# Side-chain requirements of a minibinder directed at SinR

A binder to this site on the HTH-type transcriptional regulator SinR, from the Terrabacteria group, faces a problem of mixed chemistry. The surface is largely helical, and its leucine, isoleucine and alanine side chains lie beside arginine, glutamine and glutamate. A partner has to shield the nonpolar groups from water while leaving the polar ones either solvated or suitably paired.

The target sequence was: MEINEAFGIRLRQLRKAKGWSLLELSVRSNVNHNYLCDLENGRRNPTLAILYRISSAFDITLSSLLLGIELIQ

The starting design, a minibinder of 90 residues, was: MSVDEAFEYFKRESKALSDEEVFEALEELKDLSPKEIGRRLKRDYGFGKKDILNLYFLLDAIAIEEGIEYSAENIKEIIERFIELKRERQ

In silico complex, binder last:
Amino acid sequence: MEINEAFGIRLRQLRKAKGWSLLELSVRSNVNHNYLCDLENGRRNPTLAILYRISSAFDITLSSLLLGIELIQ
Amino acid sequence: MSVDEAFEYFKRESKALSDEEVFEALEELKDLSPKEIGRRLKRDYGFGKKDILNLYFLLDAIAIEEGIEYSAENIKEIIERFIELKRERQ
Repeated sequence: MEINEAFGIRLRQLRKAKGWSLLELSVRSNVNHNYLCDLENGRRNPTLAILYRISSAFDITLSSLLLGIELIQ
Repeated sequence: MSVDEAFEYFKRESKALSDEEVFEALEELKDLSPKEIGRRLKRDYGFGKKDILNLYFLLDAIAIEEGIEYSAENIKEIIERFIELKRERQ
């Protein structure tokens, strides 16, 4: 499992747990919803700035966002 | 997402793992860092990479329910709450 695929799984898990659509996450994170779709499907490597915006939208730290992802490598 | 919904998600997405295997693994590994827990789950208990992601998502849901910060520092406390919840559901 590639790191981008793992992040996509984590992102979808978090979004679904909030009950948010991709559009809702897009508004809250100020990240384009097509970009978010690509992230969830493992098609794009997020920048550090994008990771920070996403963590802020969920009101969690970057470390919380990424905690489980490094464990699968 | 409620803890019950998170348990159902885990069971659906990681159905090859028995409750006993997960419980035994976490009892043994709870004092280790998250990175080491992940490594040992793969090496010693046969967890796949997706199973580890699903387990950490379940622990995240438990942390939220319990009012505990989801962090490496608190992972032991979160695991202990998971174990307690599993015992209550038996």

All structures were predicted, and every verdict on binding was computed from those models rather than measured. Below, target residues are always marked as such, and unmarked residues belong to the binder.

In the starting model, helix 4 of the binder supplied most of the contacts, joined by Met1, Tyr9 of helix 1, Pro34 of helix 3 and the loop residue Tyr70. Each mutant was made from the best design so far and compared with it.

(1) Pro34Lys replaced a helix 3 proline that rested against target Leu67 and Leu71. The mutant was predicted to be much the weaker binder, and the starting design was retained. No reliable arrangement of the complex emerged. A long, charged side chain was probably a poor substitute for a compact ring beside these leucines.

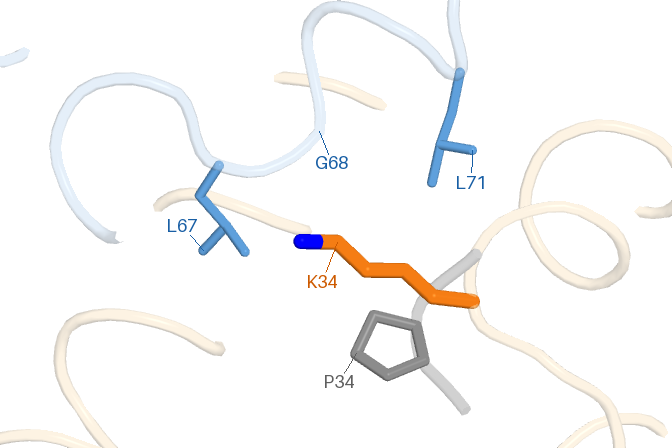
Pro34Lys is shown with target Leu67, Gly68 and Leu71, with the old side chain in gray, the new one in orange and target residues in blue. Throughout, dashed lines are the polar contacts of just the one model drawn; a bond that most other predictions lack is treated as absent in the text.

(2) Lys49Tyr altered a helix 4 residue that lay against target Met1 and Ile72. The replacement appeared inconsequential for predicted binding and was not kept. Tyrosine touched the same partners, suggesting that its ring could stand in for the hydrocarbon stem of lysine. Elsewhere, Tyr9 lost its hydrogen bond to target Gln13, and Ile52 and Leu53 parted from target Ile72 and Met1, respectively, at no evident net cost.

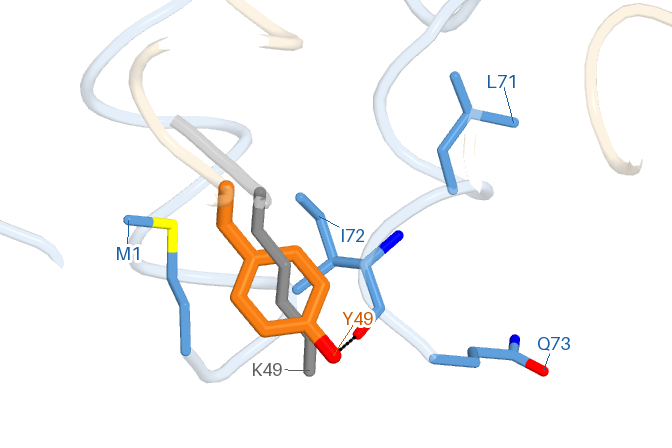
Lys49Tyr is shown with target Met1, Leu71, Ile72 and Gln73.

(3) Ala61Ile enlarged a helix 4 residue that had no persistent contact with SinR. Predicted binding rose sharply, and the mutant became the best design so far. Isoleucine only grazed target Ala17, while Lys50 gained contact with target Ile9. These modest changes hardly accounted for so large an effect, although the added nonpolar bulk may have steadied the edge of the interface.

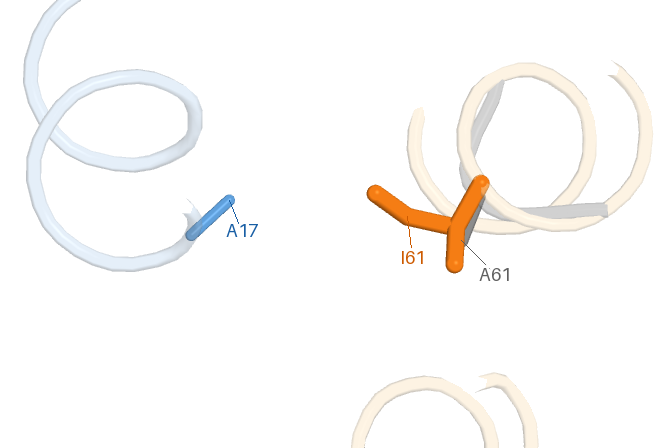
Ala61Ile is shown with target Ala17.

(4) Lys42Leu removed a helix 3 lysine that hydrogen-bonded to the backbone of target Ile72. This mutant was modelled as the stronger binder, and the replacement was carried forward. Leucine made no lasting contact with SinR, and Lys50 left target Met1, so the contacts did not explain the gain. Removing a charge near a nonpolar patch may have been worth more than the hydrogen bond.

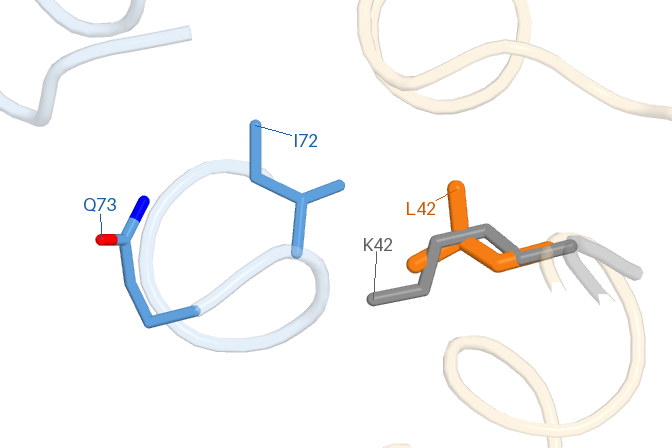
Lys42Leu is shown with target Ile72 and Gln73.

(5) Phe57His changed the helix 4 ring that covered target Gln13 and Ala17. It appeared detrimental to predicted binding and was set aside. Histidine still met target Gln13 but no longer reached target Ala17, and Lys50 lost target Ile9. The smaller, more polar ring probably covered this stretch of helix less effectively.

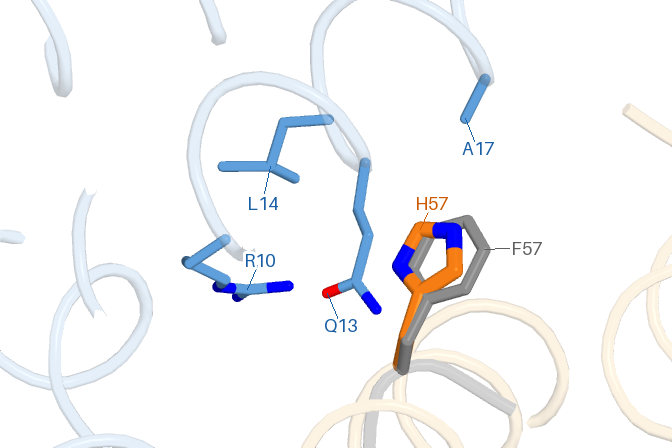
Phe57His is shown with target Arg10, Gln13, Leu14 and Ala17.

(6) Leu53Ala + Asp60Asn altered helix 4, where Leu53 sat among target Met1, Ala6, Ile9, Gly68, Ile69 and Ile72, and Asp60 formed a salt bridge with target Arg10. Computed binding fell steeply, and neither replacement was kept. The binder could no longer be placed with confidence. Alanine presumably left a hydrophobic hollow unfilled, and asparagine lacked the charge to pair with arginine, but the two effects could not be separated.

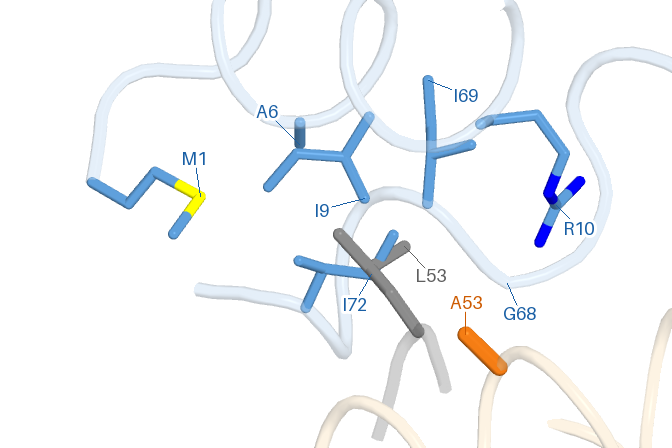
Leu53Ala is shown with target Met1, Ala6, Ile9, Arg10, Gly68, Ile69 and Ile72.

(7) Ile52Thr + Ile75Phe replaced a helix 4 isoleucine touching target Ile72 and a helix 5 isoleucine that only brushed target Leu67. The mutant was predicted to bind more strongly and became the best design so far. Thr52 kept its predecessor's contact, while Phe75 lay against target Leu67 and Leu71. Leu42 and Tyr56 also reached target Ile72, although Tyr9 lost its bond to target Gln13 and Leu53 withdrew from target Gly68 and Ile69. Better coverage of the leucines by the ring was a plausible cause, but neither replacement was tested alone.

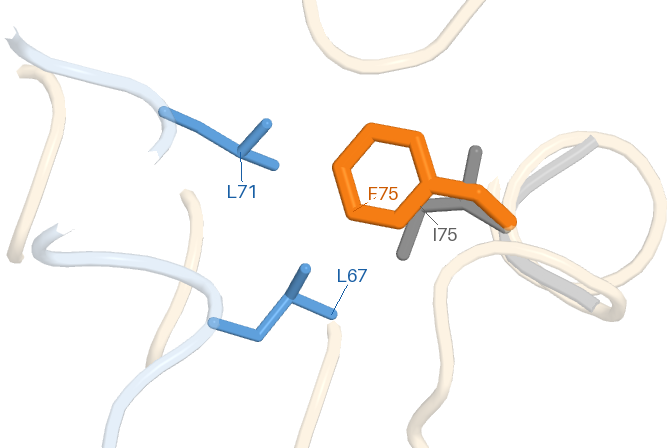
Ile75Phe is shown with target Leu67 and Leu71.

(8) Tyr56Phe + Phe57Val changed adjacent rings on helix 4, the first lying over target Gly68, Leu71 and Ile72 and the second over target Gln13 and Ala17. The pair appeared severely detrimental to modelled binding and was discarded. The prediction gave no dependable complex. Valine, which is shorter than phenylalanine and less suited to a helix, seemed the likelier cause, though this mutant could not exclude a role for the lost hydroxyl.

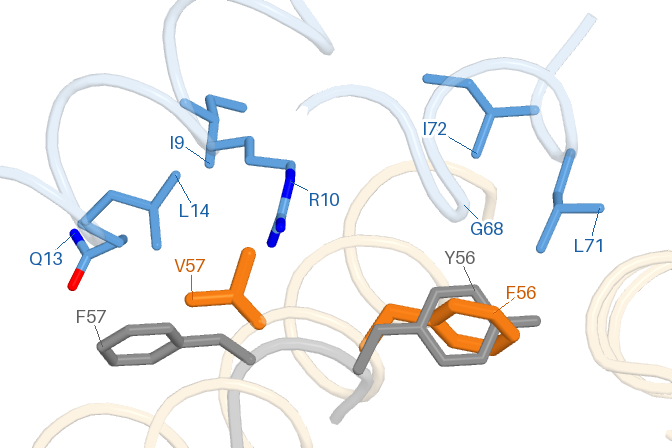
Tyr56Phe + Phe57Val is shown with target Ile9, Arg10, Gln13, Leu14, Gly68, Leu71 and Ile72.

(9) Ser71Tyr + Phe75Ile enlarged a loop serine that skimmed target Leu67 and restored isoleucine where Phe75 met target Leu67 and Leu71. Predicted binding dropped greatly, so the best design so far stood. No trustworthy binding geometry was obtained. Because earlier designs had accommodated Ile75, crowding by Tyr71 may have added to the loss of the phenylalanine contacts.

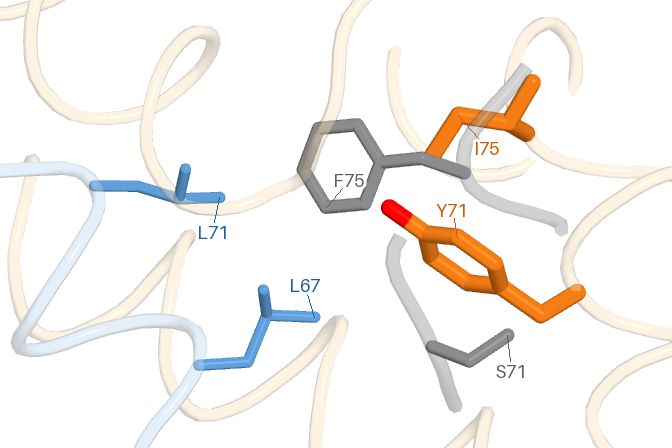
Ser71Tyr + Phe75Ile is superimposed on the earlier design's pose, with target Leu67 and Leu71.

(10) Pro34Tyr returned to the helix 3 proline, which now touched target Leu71. The mutant was computed to be the weaker binder and was not retained. Yet tyrosine contacted target Leu67, Gly68 and Leu71 and hydrogen-bonded to target Glu70, and Lys35, Lys49 and Leu53 also gained contacts. Against this, Tyr56 lost target Ile72 and Phe75 lost target Leu71. The larger residue may have won its place at the expense of better-fitting neighbours.

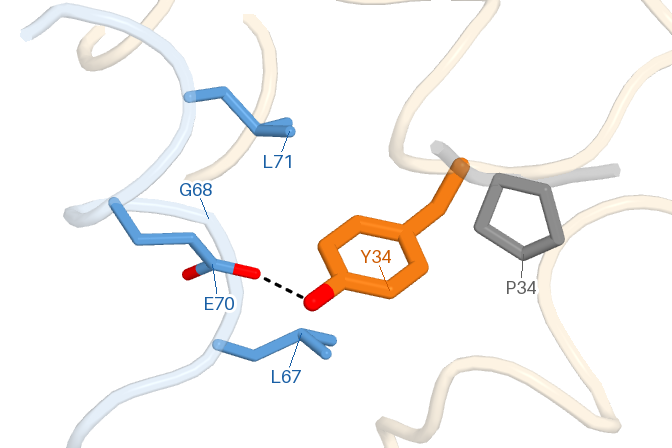
Pro34Tyr is shown with target Leu67, Gly68, Glu70 and Leu71.

(11) Leu53Asp + Asn54Glu placed acids on helix 4, where Leu53 contacted target Met1, Ala6, Ile9 and Ile72, and Asn54 hydrogen-bonded to target Gln13. The combination appeared highly detrimental to predicted binding and was rejected. The binder shifted, with Glu54 bonding to target Gln13 and Asp53 making a backbone hydrogen bond to the same residue. Tyr9 and Phe57 found new partners, but Met1, Leu42 and Lys49 lost interactions. The cost of burying a carboxylate at position 53 probably drove the movement, although Glu54 may have contributed.

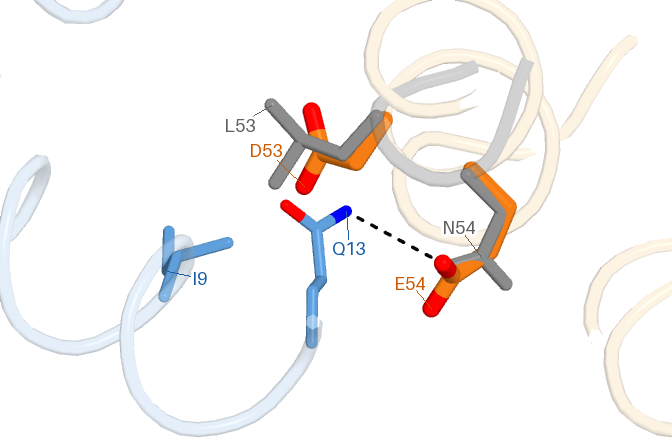
Leu53Asp + Asn54Glu is shown with target Ile9 and Gln13, with the earlier binder superimposed on the mutant's pose.

(12) Lys35Met replaced a helix 3 lysine that lay along target Glu70 and formed a salt bridge with it. Modelled binding went down, and lysine was kept. Methionine touched target Glu70 and Leu71, Pro34 moved from target Leu71 to target Leu67, and Leu42 and Tyr56 both lost target Ile72. The new nonpolar contact apparently could not repay the lost charge pair and the disturbed packing.

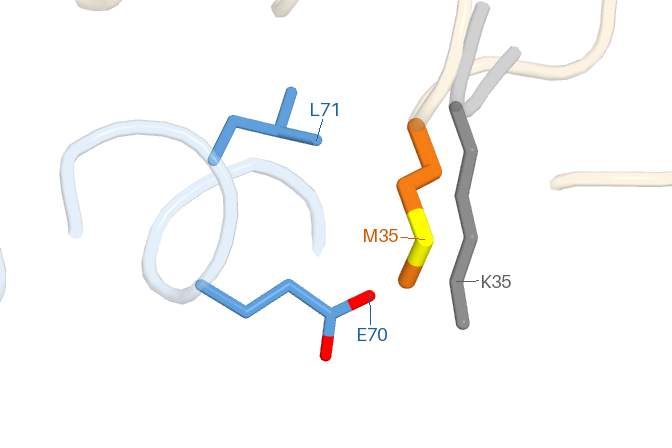
Lys35Met is shown with target Glu70 and Leu71.

(13) Met1Gln + Leu53Trp changed the binder's first residue, which touched target Ala17 and shared a backbone hydrogen bond with it, and the leucine seated among target Met1, Ala6, Ile9 and Ile72. The mutant was predicted to be a far weaker binder and was abandoned. Its position on SinR was left uncertain. Tryptophan was plausibly too large for the space that leucine filled, but an effect of Gln1 could not be ruled out.

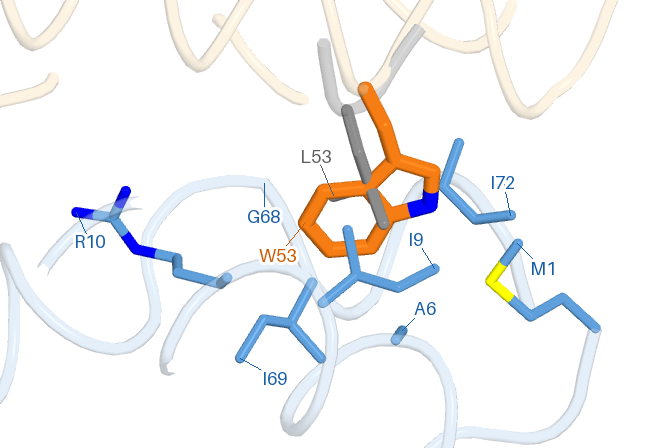
Leu53Trp is shown with target Met1, Ala6, Ile9, Arg10, Gly68, Ile69 and Ile72.

(14) Ile61Glu introduced a charge at the helix 4 position that lightly touched target Ala17. It appeared strongly detrimental to computed binding and was not adopted. Glutamate made the same marginal contact, but the backbone hydrogen bond between Met1 and target Ala17 disappeared. Lys50 also lost target Ile9, and Pro34 exchanged target Leu71 for target Leu67. This suggested that nonpolar bulk at position 61 helped to seat other parts of the binder.

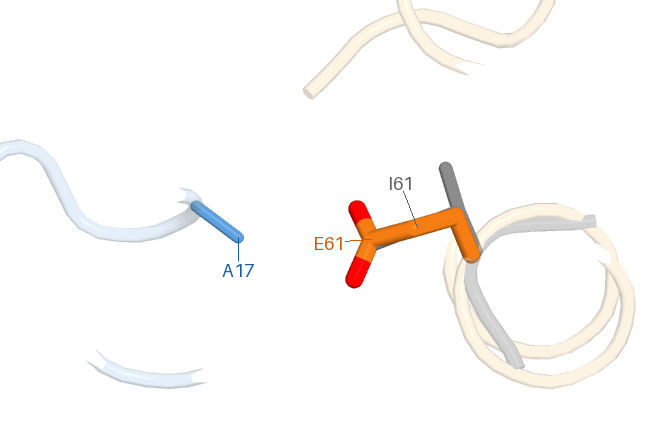
Ile61Glu is shown with target Ala17.

(15) Pro34Glu + Ile61Tyr replaced the proline on target Leu71 and the isoleucine bordering target Ala17. Predicted binding was down by a wide margin, and both replacements were dropped. Glu34 touched target Leu67 instead, while Tyr61 found no consistent partner on SinR. Met1 lost its backbone bond, Lys50 left target Ile9, and Tyr56 moved from target Leu71 to target Leu67. Charge beside the leucines, an oversized ring at position 61, or both could have been responsible.

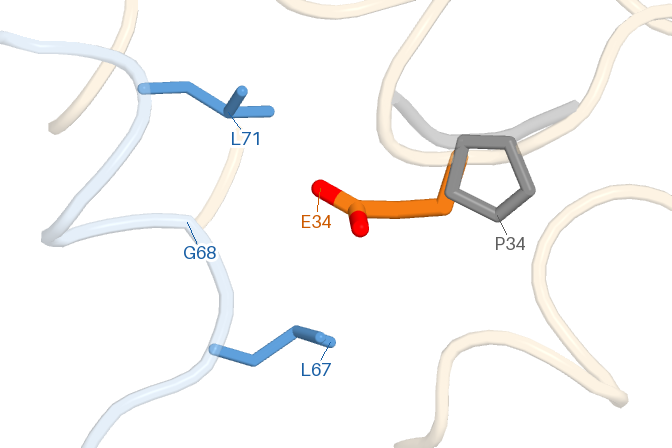
Pro34Glu is shown with target Leu67, Gly68 and Leu71.

(16) Leu42Phe enlarged the helix 3 leucine that now rested on target Ile72. The mutant was modelled as neither stronger nor weaker, so leucine stayed. Phenylalanine made no sustained contact with SinR, while Lys49 gained a hydrogen bond to the backbone of target Ile72. Direct packing from position 42 therefore seemed to matter little.

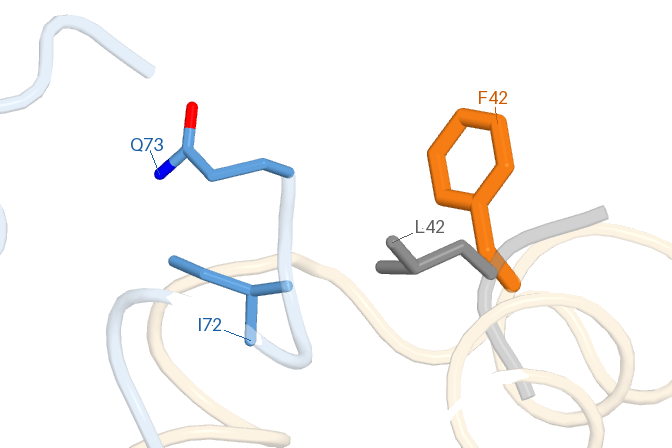
Leu42Phe is shown with target Ile72 and Gln73.

(17) Ile61Leu + Ser71Lys altered a helix 4 residue and a loop residue in glancing contact with target Ala17 and Leu67, respectively. The pair appeared detrimental to predicted binding and was not carried forward. Lys71 still only brushed target Leu67, whereas Leu61 had no regular contact with SinR and Met1 again lost its backbone bond. That bond had vanished whenever Ile61 was replaced, hinting that the shape of isoleucine mattered, though Lys71 may have shared in the decline.

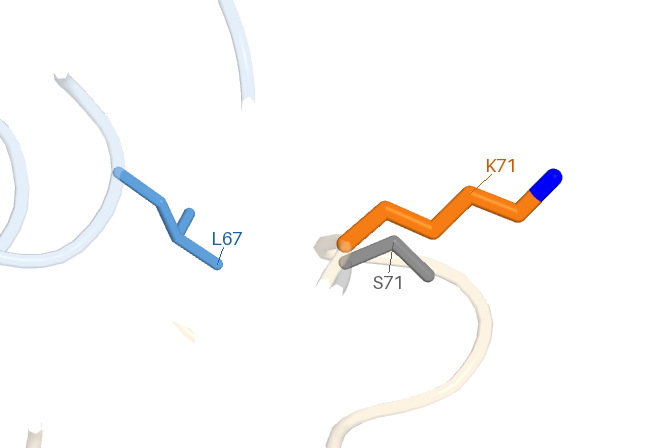
Ser71Lys is shown with target Leu67.

(18) Tyr56Phe + Tyr70Phe removed the hydroxyls from the helix 4 ring over target Gly68, Leu71 and Ile72 and from the loop ring on target Leu67. Computed binding was essentially flat, and the best design so far was unchanged. Both rings kept their partners, Phe70 made a backbone hydrogen bond with target Ser64, and Glu69 gained a hydrogen bond to target Thr61. The hydroxyls thus seemed dispensable, which pointed further to Phe57Val as the liability in mutant 8.

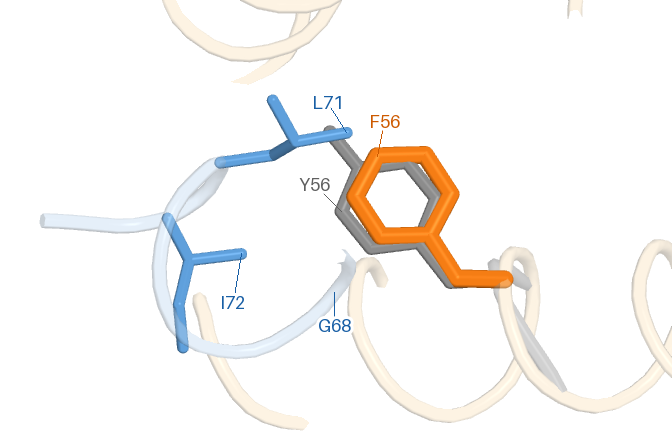
Tyr56Phe is shown with target Gly68, Leu71 and Ile72.

The best design overall was mutant 7, which carried Lys42Leu + Ile52Thr + Ala61Ile + Ile75Phe. Its interface was modelled with confidence, and it was predicted to bind far better than the starting design.

Its sequence was: MSVDEAFEYFKRESKALSDEEVFEALEELKDLSPKEIGRRLLRDYGFGKKDTLNLYFLLDIIAIEEGIEYSAENFKEIIERFIELKRERQ

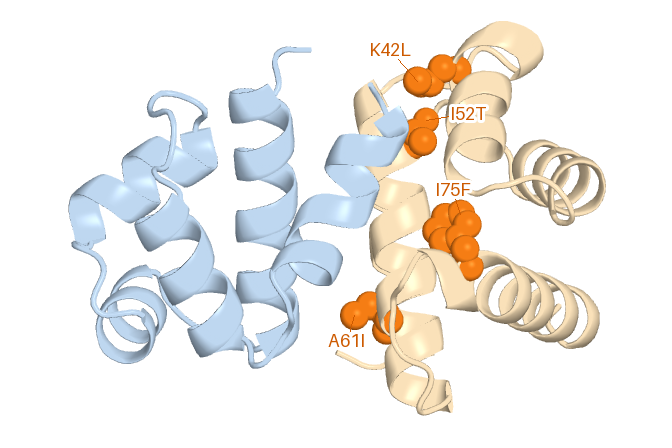
The final complex is shown with SinR in pale blue, the binder in pale orange and the side chains that differ from the starting design as orange spheres.

Taken together, the predictions favored a closely fitted nonpolar interface built around helix 4. Leucine at position 53 occupied the patch formed by target Met1, Ala6, Ile9 and Ile72, phenylalanine at 57 covered target Gln13 and Ala17, and either tyrosine or phenylalanine served at 56. Isoleucine was strongly preferred to alanine or glutamate at 61, despite its slight direct contact. Target Leu67 and Leu71 were best met by a compact proline at 34 and aromatic rings at 70 and 75, although the benefit of Phe75 was seen only together with Thr52. Position 42 favored a nonpolar residue over lysine, while 49 accepted lysine or tyrosine.

Around this core, the favored design paired Lys35 with target Glu70, Asp60 with target Arg10, Asn54 with target Gln13, and the backbone of Met1 with that of target Ala17. Of these binder residues, only Lys35 was replaced on its own. The predictions argued against neutralizing that lysine, placing charge or a large ring at 34, placing charge at 61, or using a smaller or more polar residue at 57. On the less direct evidence of paired replacements, they also disfavored a small, charged or very large residue at 53, tyrosine or leucine at 61, and added bulk at 71.